# Designing a nanobody against a Chloroflexota cupin

The target is a cupin domain-containing protein from a Chloroflexota bacterium, possibly a single domain of it.

Target sequence: MTLRRITASAGGALSPSTSSLASEAIRLPAGQRALNRQTSGATALIVAEGEVAIGTLDDNATLTAGEGVLLEANSPYSLVAEMDSLALLFTVPADTAMDDPATH

Starting nanobody, numbered sequentially along the chain: QVQLVESGGGLVQAGGSLTLSCVASGRTSSLYAMGWFRQAPGKEREFVAAINSFFDITNYADSVKGRFTISRDDAKNTVYLQMNSLKPEETAVYYCAARVQGNRGLGPEDYDYWGQGTQVTVSS

The two are predicted to dock like this:
């Protein structure tokens, strides 16, 4: 099996994705905001470094390194970094074959 | 810990306009919302307007809808209340407030941090 690397960059990065799993690394300098984001599928967000506040329409939490949250598909969320931070996101993409009954 | 400092209060004639500002400092990334309350002499503190810190979602008391606008400048950690078409009954001390936790309440008991208040006086 060929290894596929994921790499962080400032303001987010393109990461390898498959039909089964997408990955993203978001590097946020202290005070930076990533507002009005939306999940495309069920997502695990894990803080790898620093401290990040996450807000949804109903709730919010402050996450430090090693902490994370689970987000449902099509969920709006925003991130605010308290300090220089790295967040990792892993998403199970929606199965598009079931969304187009014309192809059956 | 968060500190809130209001400014922009003063005397204005009925029908006039004022803009209030609230500068937040400290650990502001954890705030869920910021807003404004007001208290007239002998009355309870009442909700005026709030803005969510994570989304562009605003809430207004019915009595101020269409006349007041809340906004924020994230680079300055500042929330503004633009008050137009002011009425004498809107004479009060206006307080900036901030809340840490997301919930559905809009009452003063749901807010964790408070400014010292700024006086707004609307003359007849």
């Amino acid at each position: 099996m060929t290894l596929r690397r994921i790499t962080a960059s400032a303001g987010g990065a393109l990461s390898p994705s498959t039909s089964s799993l997408a990955s993203e690394a978001i590097r946020l300098p202290a005070g930076q905001r990533a507002l009005n984001r939306q999940t495309s599928g069920a997502t695990a967000l894990i803080v790898a470094e620093g401290e990040v506040a996450i807000g949804t329409l109903d709730d919010n939490a402050t996450l430090t390194a090693g902490e994370g949250v689970l987000l449902e598909a099509n969920s709006p969320y925003s991130l605010v970094a308290e300090m220089d931070s790295l967040a990792l996101l892993f998403t199970v993409p929606a199965d598009t074959a079931m969304d187009d009954p014309a192809t059956h | 810990q968060v500190q809130l400092v209001e400014s922009g209060g003063g005397l204005v004639q009925a029908g006039g306009s004022l803009t209030l500002s609230c500068v937040a400092s400290g650990r502001t990334s954890s705030l869920y919302a910021m807003g404004w309350f007001r208290q007239a002499p002998g009355k309870e503190r009442e909700f005026v307007a709030a803005i969510n810190s994570f989304f562009d979602i605003t809430n207004y008391a019915d009595s101020v809808k269409g006349r007041f606008t809340i906004s924020r400048d994230d680079a300055k950690n500042t929330v503004y209340l633009q008050m137009n078409s002011l009425k004498p009954e809107e004479t009060a001390v206006y307080y900036c407030a901030a809340r840490v936790q997301g919930n559905r309440g809009l009452g003063p008991e749901d807010y964790d941090y408070w400014g010292q208040g700024t006086q707004v006086t609307v003359s007849s």

All complexes described here are computer models, and all binding outcomes are predictions rather than measurements.

## 1. S29Y and F55T

Q: What happens with S29Y in the binder's CDR1 and F55T in its CDR2?

A: The pair is predicted to be harmful, so the starting design remains the incumbent. Tyr29 rests against target Glu82 but lacks serine's hydrogen bond to it and its packing on target Val80. Phe55 covers the target's Gly55, Thr56, Leu57, Pro76 and Tyr77, whereas the smaller threonine only grazes Leu57. Binder Arg72 also approaches the like-charged target Arg33. Either substitution could be responsible.

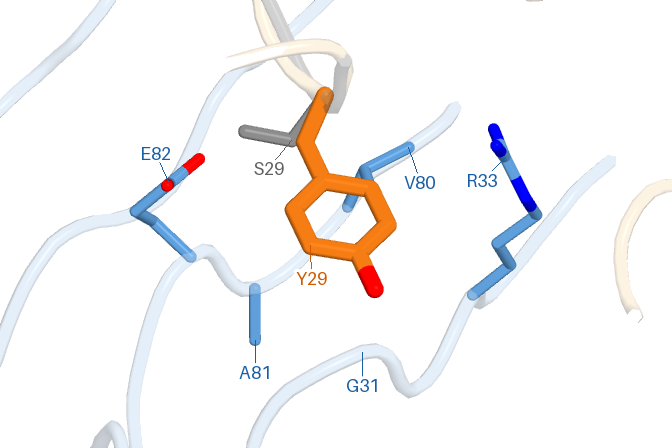
S29Y near target Val80 and Glu82, with the old side chain gray, the new one orange and target residues blue. Only one of the repeated predictions is pictured each time, with dashes for its possible hydrogen bonds; the description keeps to bonds found in a majority of the models.

## 2. R27V

Q: How does R27V in CDR1 fare?

A: The calculation disfavors it. Binder Arg27 forms salt bridges with target Glu51 and Glu82. Valine is short and uncharged, so it can replace neither, which probably explains why the mutant has no reliable binding pose.

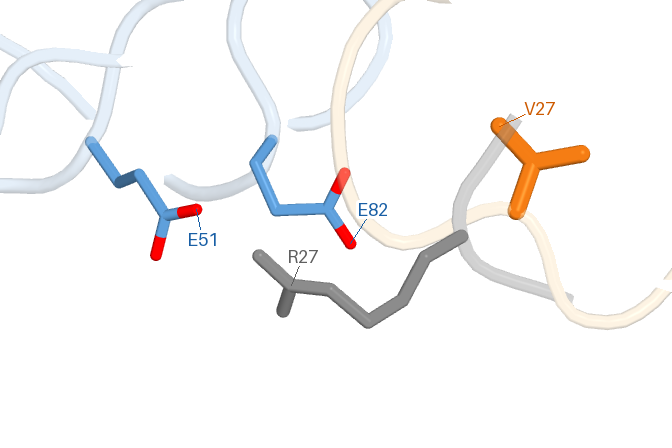
R27V, overlaid on the incumbent's pose, beside target Glu51 and Glu82.

## 3. R27I, S30N and D56R

Q: What comes of combining R27I and S30N in CDR1 with D56R in CDR2?

A: This set is predicted to be very harmful. The mutant cannot be placed with confidence. Binder Ser30 and Asp56 only skim the target in the incumbent, making the loss of Arg27's salt bridges a natural suspect, although the other substitutions may add to the damage.

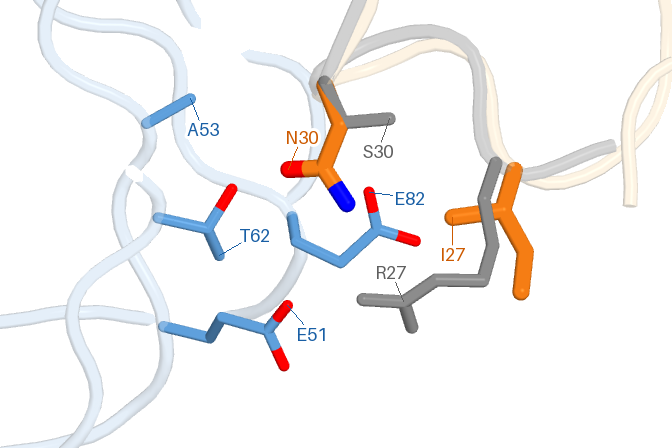
R27I and S30N, overlaid on the incumbent's pose, near target Glu51, Thr62 and Glu82.

## 4. F55Y

Q: What does adding a hydroxyl through F55Y do in CDR2?

A: It is disfavored by the calculation. The modeled pose becomes uncertain, even though the aromatic ring is retained. The target patch around Leu57 and Pro76 may offer the hydroxyl too little room or no hydrogen-bonding partner.

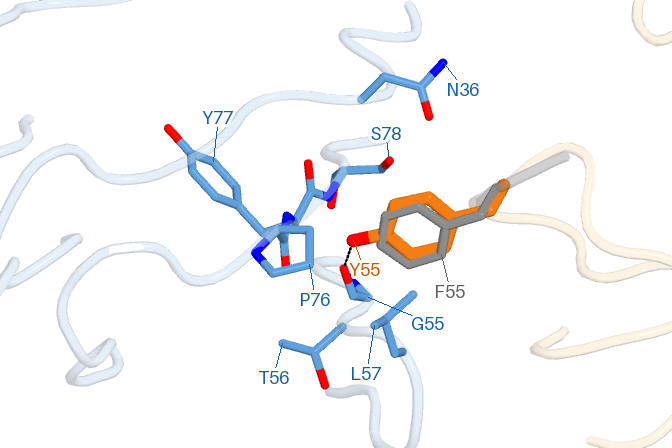
F55Y beside target Leu57, Pro76 and Tyr77.

## 5. F54W, G102R and R104L

Q: How do F54W in CDR2 and G102R and R104L in CDR3 perform together?

A: The calculation strongly disfavors them, and no dependable pose emerges. In the incumbent, Phe54 lies across the target's Ala53, Ile54, Gly55, Asn60, Ser78 and Val80, with a backbone hydrogen bond to Ser78. Binder Gly102 bonds through its backbone to target Asn60, while binder Arg104 has no consistent partner. Larger side chains at binder positions 54 and 102 could disturb the fit, but their effects cannot be separated.

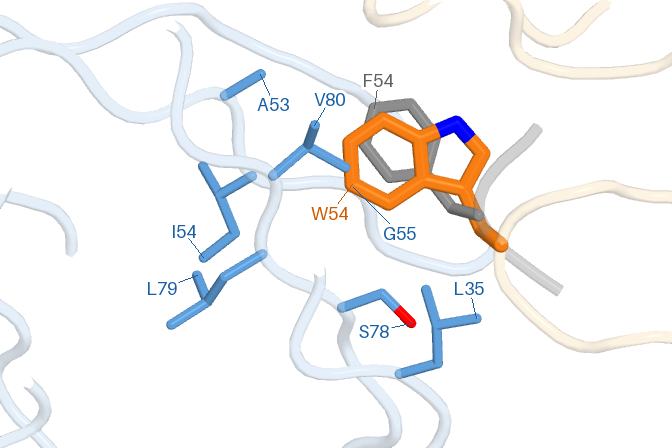
F54W near target Ala53, Gly55, Ser78 and Val80.

## 6. S53F and N103D

Q: What follows from S53F in CDR2 with N103D in CDR3?

A: The combination is predicted to be harmful. Binder Ser53 and Asn103 sit at the fringe of the interface, near target Arg33 and Asp58 respectively. An aspartate could repel Asp58, though the mutant's pose is too uncertain to confirm this.

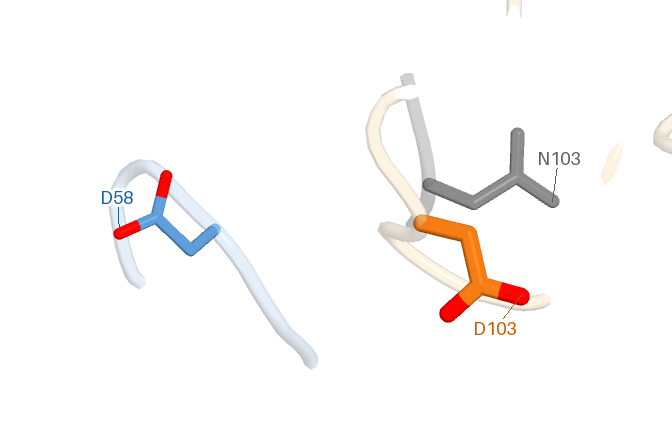
N103D beside target Asp58.

## 7. I57S, V100D and Q101P

Q: What is the effect of I57S in CDR2 plus V100D and Q101P in CDR3?

A: The calculation disfavors this mutant by a wide margin. Binder Ile57 and Gln101 make only glancing contacts in the incumbent, but Val100's backbone hydrogen-bonds to target Asn60. Proline could distort this stretch, and aspartate brings negative charge toward target Asp59. Without a trustworthy pose, both explanations are tentative.

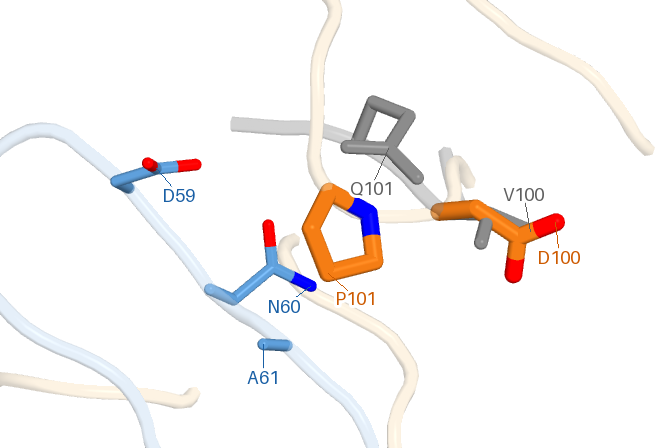
V100D and Q101P, overlaid on the incumbent's pose, near target Asp59 and Asn60.

## 8. S53F

Q: How does S53F behave alone?

A: It is predicted to be harmful. Like serine, the ring only brushes target Arg33, so its bulk adds no useful packing. Binder Ser29 loses its contact with target Val80, and binder Arg72 nears the like-charged Arg33, suggesting an unfavorable shift in the fit.

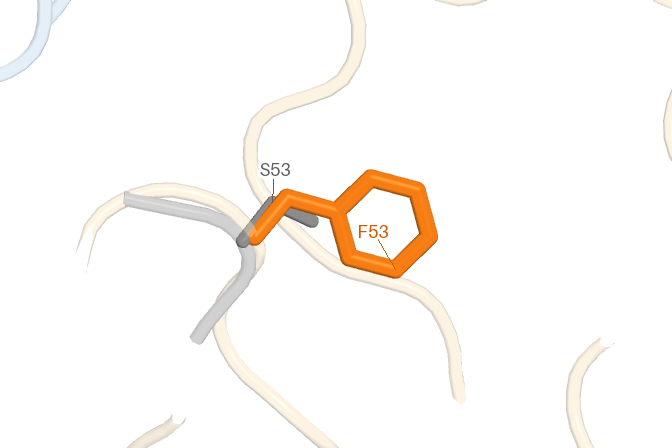
S53F, with no target residue close enough to draw.

## 9. S29F, V100T and Q101Y

Q: What about S29F in CDR1 alongside V100T and Q101Y in CDR3?

A: A very harmful effect is predicted, and the binder's placement is unresolved. Phenylalanine cannot reproduce Ser29's side-chain hydrogen bond to target Glu82 and may crowd that site. The CDR3 substitutions might also unsettle the backbone bond to target Asn60.

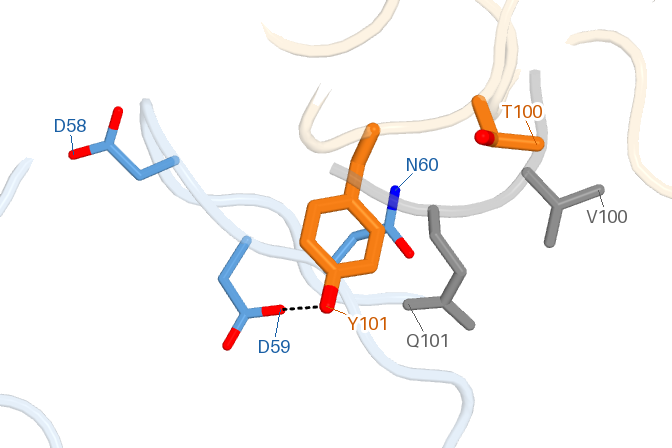
V100T and Q101Y near target Asp58, Asp59 and Asn60.

## 10. F55H

Q: What happens when F55H puts a different ring in CDR2?

A: The mutant is strongly disfavored by the calculation and has no convincing pose. Histidine is smaller and more polar than phenylalanine. Together with the tyrosine result, this suggests that the target surface around Leu57 and Pro76 prefers a fully nonpolar ring.

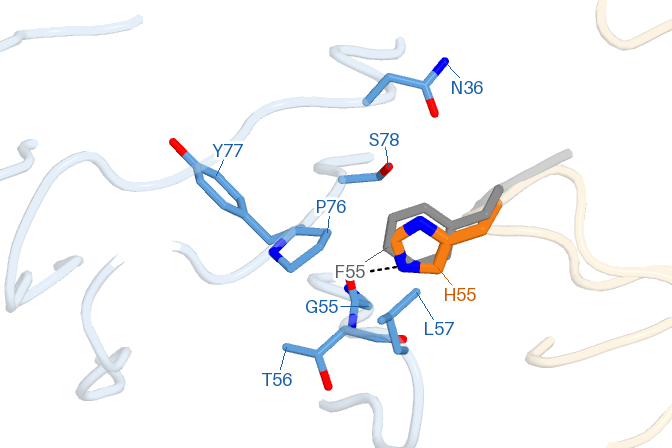
F55H beside target Leu57, Pro76 and Tyr77.

## 11. S29G, S53K and N103F

Q: How do S29G, S53K and N103F, one in each CDR, fare?

A: Together they are predicted to be harmful. Gly29 makes a backbone hydrogen bond to target Glu82 but gives up packing on target Val80, and binder Arg27 loses its hold on Glu82. Lys53 places positive charge near target Arg33, a likely repulsion. Phe103 finds no lasting contact.

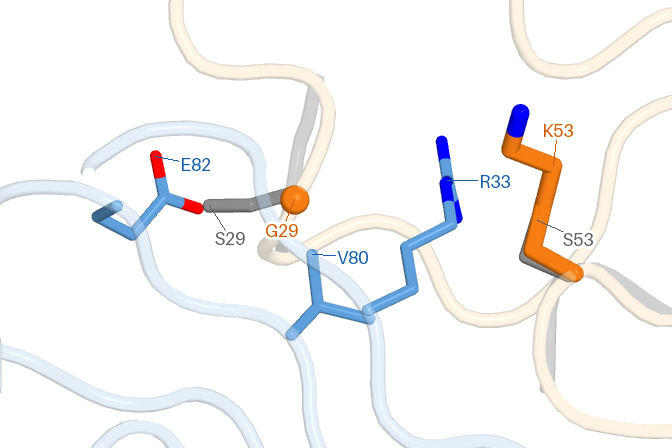
S29G and S53K with target Arg33, Val80 and Glu82.

## 12. Q101K

Q: What does Q101K do in CDR3?

A: It is predicted to be helpful, and this mutant becomes the incumbent. Glutamine only grazes target Asp59 and Asn60. Lysine forms a salt bridge with Asp59 and a hydrogen bond to the backbone of Asn60, so its long, positive side chain appears well matched to this acidic loop.

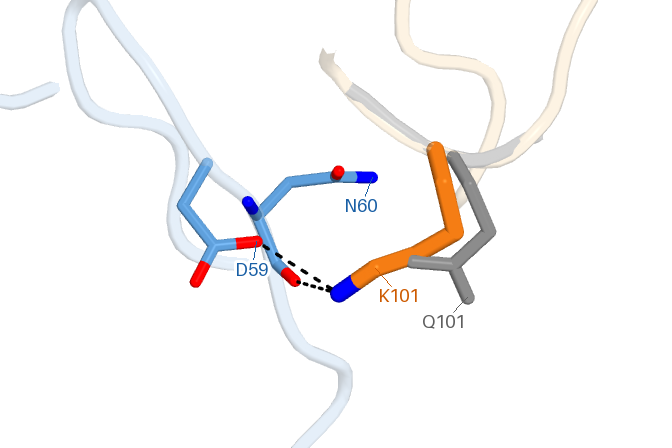
Q101K beside target Asp59 and Asn60.

## 13. S30R

Q: With Lys101 in place, what is the effect of S30R in CDR1?

A: The substitution is predicted to be harmless but brings no clear gain, so the incumbent stays. Ser30's backbone hydrogen bond to target Asn60 gives way to faint contacts with Asn60 and Thr62. Binder Arg27 loses its salt bridge to target Glu82, and binder Tyr32 its packing on target Asp59. The contacts do not explain why these losses cost so little.

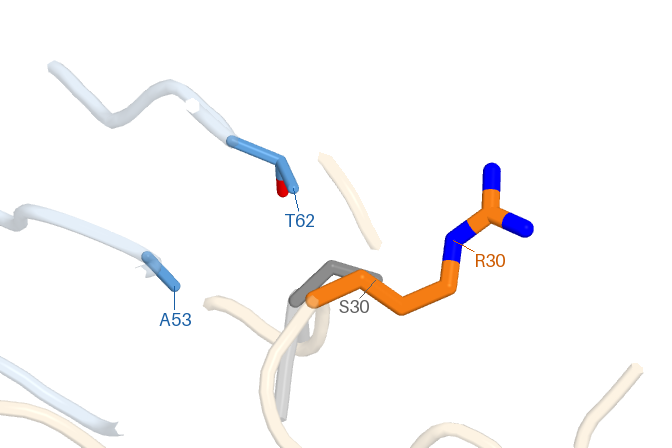
S30R near target Ala53 and Thr62.

## 14. S30H, Y32H and G102Y

Q: What results from S30H and Y32H in CDR1 with G102Y in CDR3?

A: The calculation weighs heavily against the trio. His30 and Tyr102 keep their backbone bonds to target Asn60, and new packing joins Tyr102 to target Asp58 and binder Phe55 to target Asn36. However, Tyr32 hydrogen-bonds to the backbone of target Thr56 and Leu57 and packs on Asp59 and Asn60, whereas the shorter His32 engages only Asn60. That lost reach is a plausible cause, though it is not tested alone.

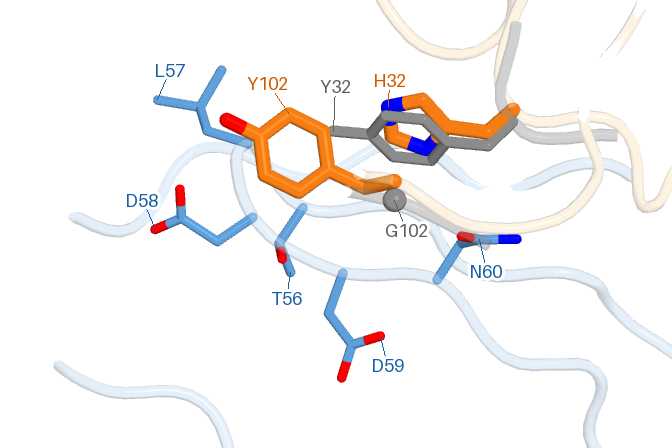
Y32H and G102Y along target Thr56 to Asn60.

## 15. L31I and G102A

Q: How does L31I in CDR1 work with G102A in CDR3?

A: The pair is favored by the calculation and joins Lys101 in the new incumbent. Neither leucine nor isoleucine at binder position 31 touches the target consistently. Ala102 keeps the backbone bond to target Asn60 and adds packing on Asp58 and Asp59, while binder Asn103 gains a hydrogen bond to Asp58's backbone. These gains may outweigh the loss of binder Ser30's bond and Phe54's packing at Asn60, and of Tyr32's packing at Asp59. An indirect contribution from Ile31 remains possible.

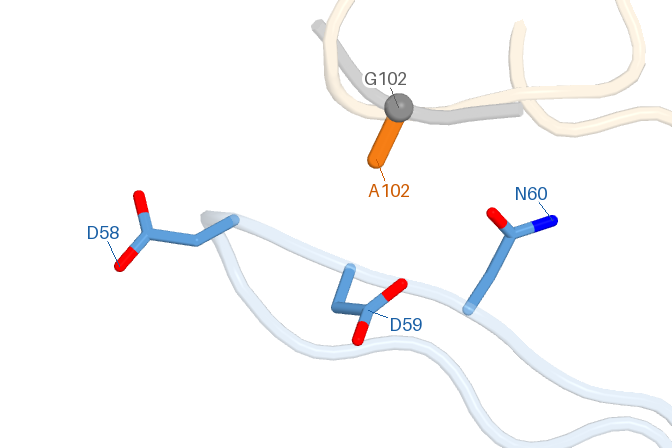
G102A beside target Asp58, Asp59 and Asn60.

## 16. S29A, S30R and N103G

Q: What happens with S29A and S30R in CDR1 plus N103G in CDR3?

A: The set is predicted to be helpful and is carried forward. Ala29 loses serine's side-chain hydrogen bond but keeps its packing on target Val80 and Glu82 and its backbone bond to Glu82. Arg30 makes only light contacts. Gly103 gives up asparagine's contacts with target Asp58, which now forms a salt bridge with binder Arg104. Glycine's flexibility may permit that pairing, but no substitution can be credited individually.

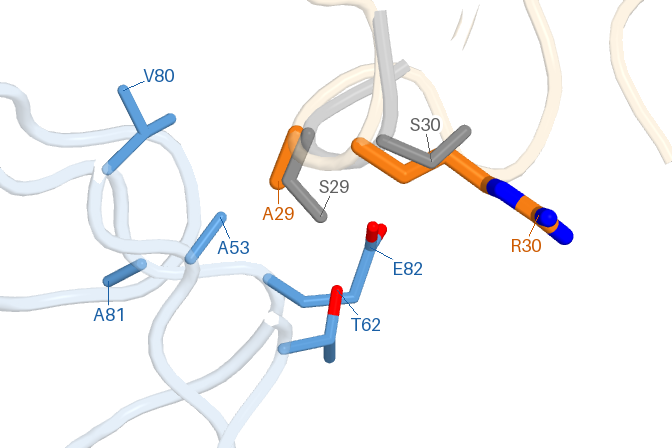
S29A and S30R near target Thr62, Val80 and Glu82.

## What the predictions favor

The best design overall carries S29A, S30R, L31I, Q101K, G102A and N103G. Its modeled interface is confident, and the calculation strongly favors it over the start.

Final sequence: QVQLVESGGGLVQAGGSLTLSCVASGRTARIYAMGWFRQAPGKEREFVAAINSFFDITNYADSVKGRFTISRDDAKNTVYLQMNSLKPEETAVYYCAARVKAGRGLGPEDYDYWGQGTQVTVSS

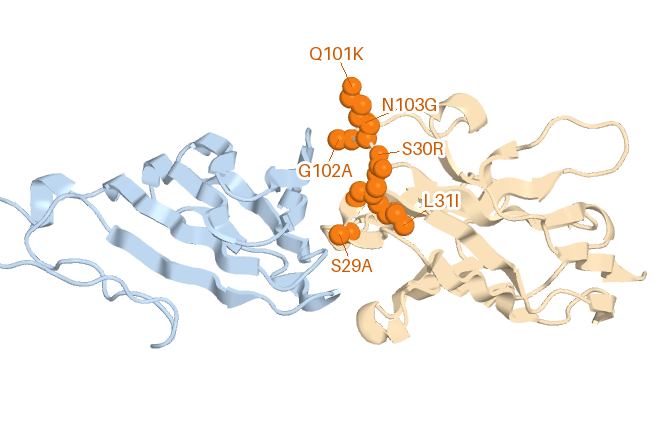
The final complex, with the target pale blue, the binder pale orange and side chains differing from the start as orange spheres.

On the target's strands and neighboring loop, the predictions favor phenylalanine at binder positions 54 and 55. The evidence is firmest at 55, where tyrosine and histidine each fare worse alone. Binder Tyr32 supplies the reach to hydrogen-bond with the backbone of target Thr56 and Leu57.

Complementary charges surround this core. Binder Arg27 pairs with target Glu51, framework Asp74 with target Arg33, and binder Arg104 with target Asp58. Lysine at binder position 101 is also favored, although its salt bridge is not among the final model's main contacts.

Small side chains appear to suit binder positions 29, 53 and 102, and the CDR3 backbone at 100 and 102 holds target Asn60. The predictions argue against bulk at those small positions, polar rings at 55 and loss of the positive charge at 27. More tentatively, they discourage positive charge facing target Arg33 and acidic side chains facing target Asp58 and Asp59.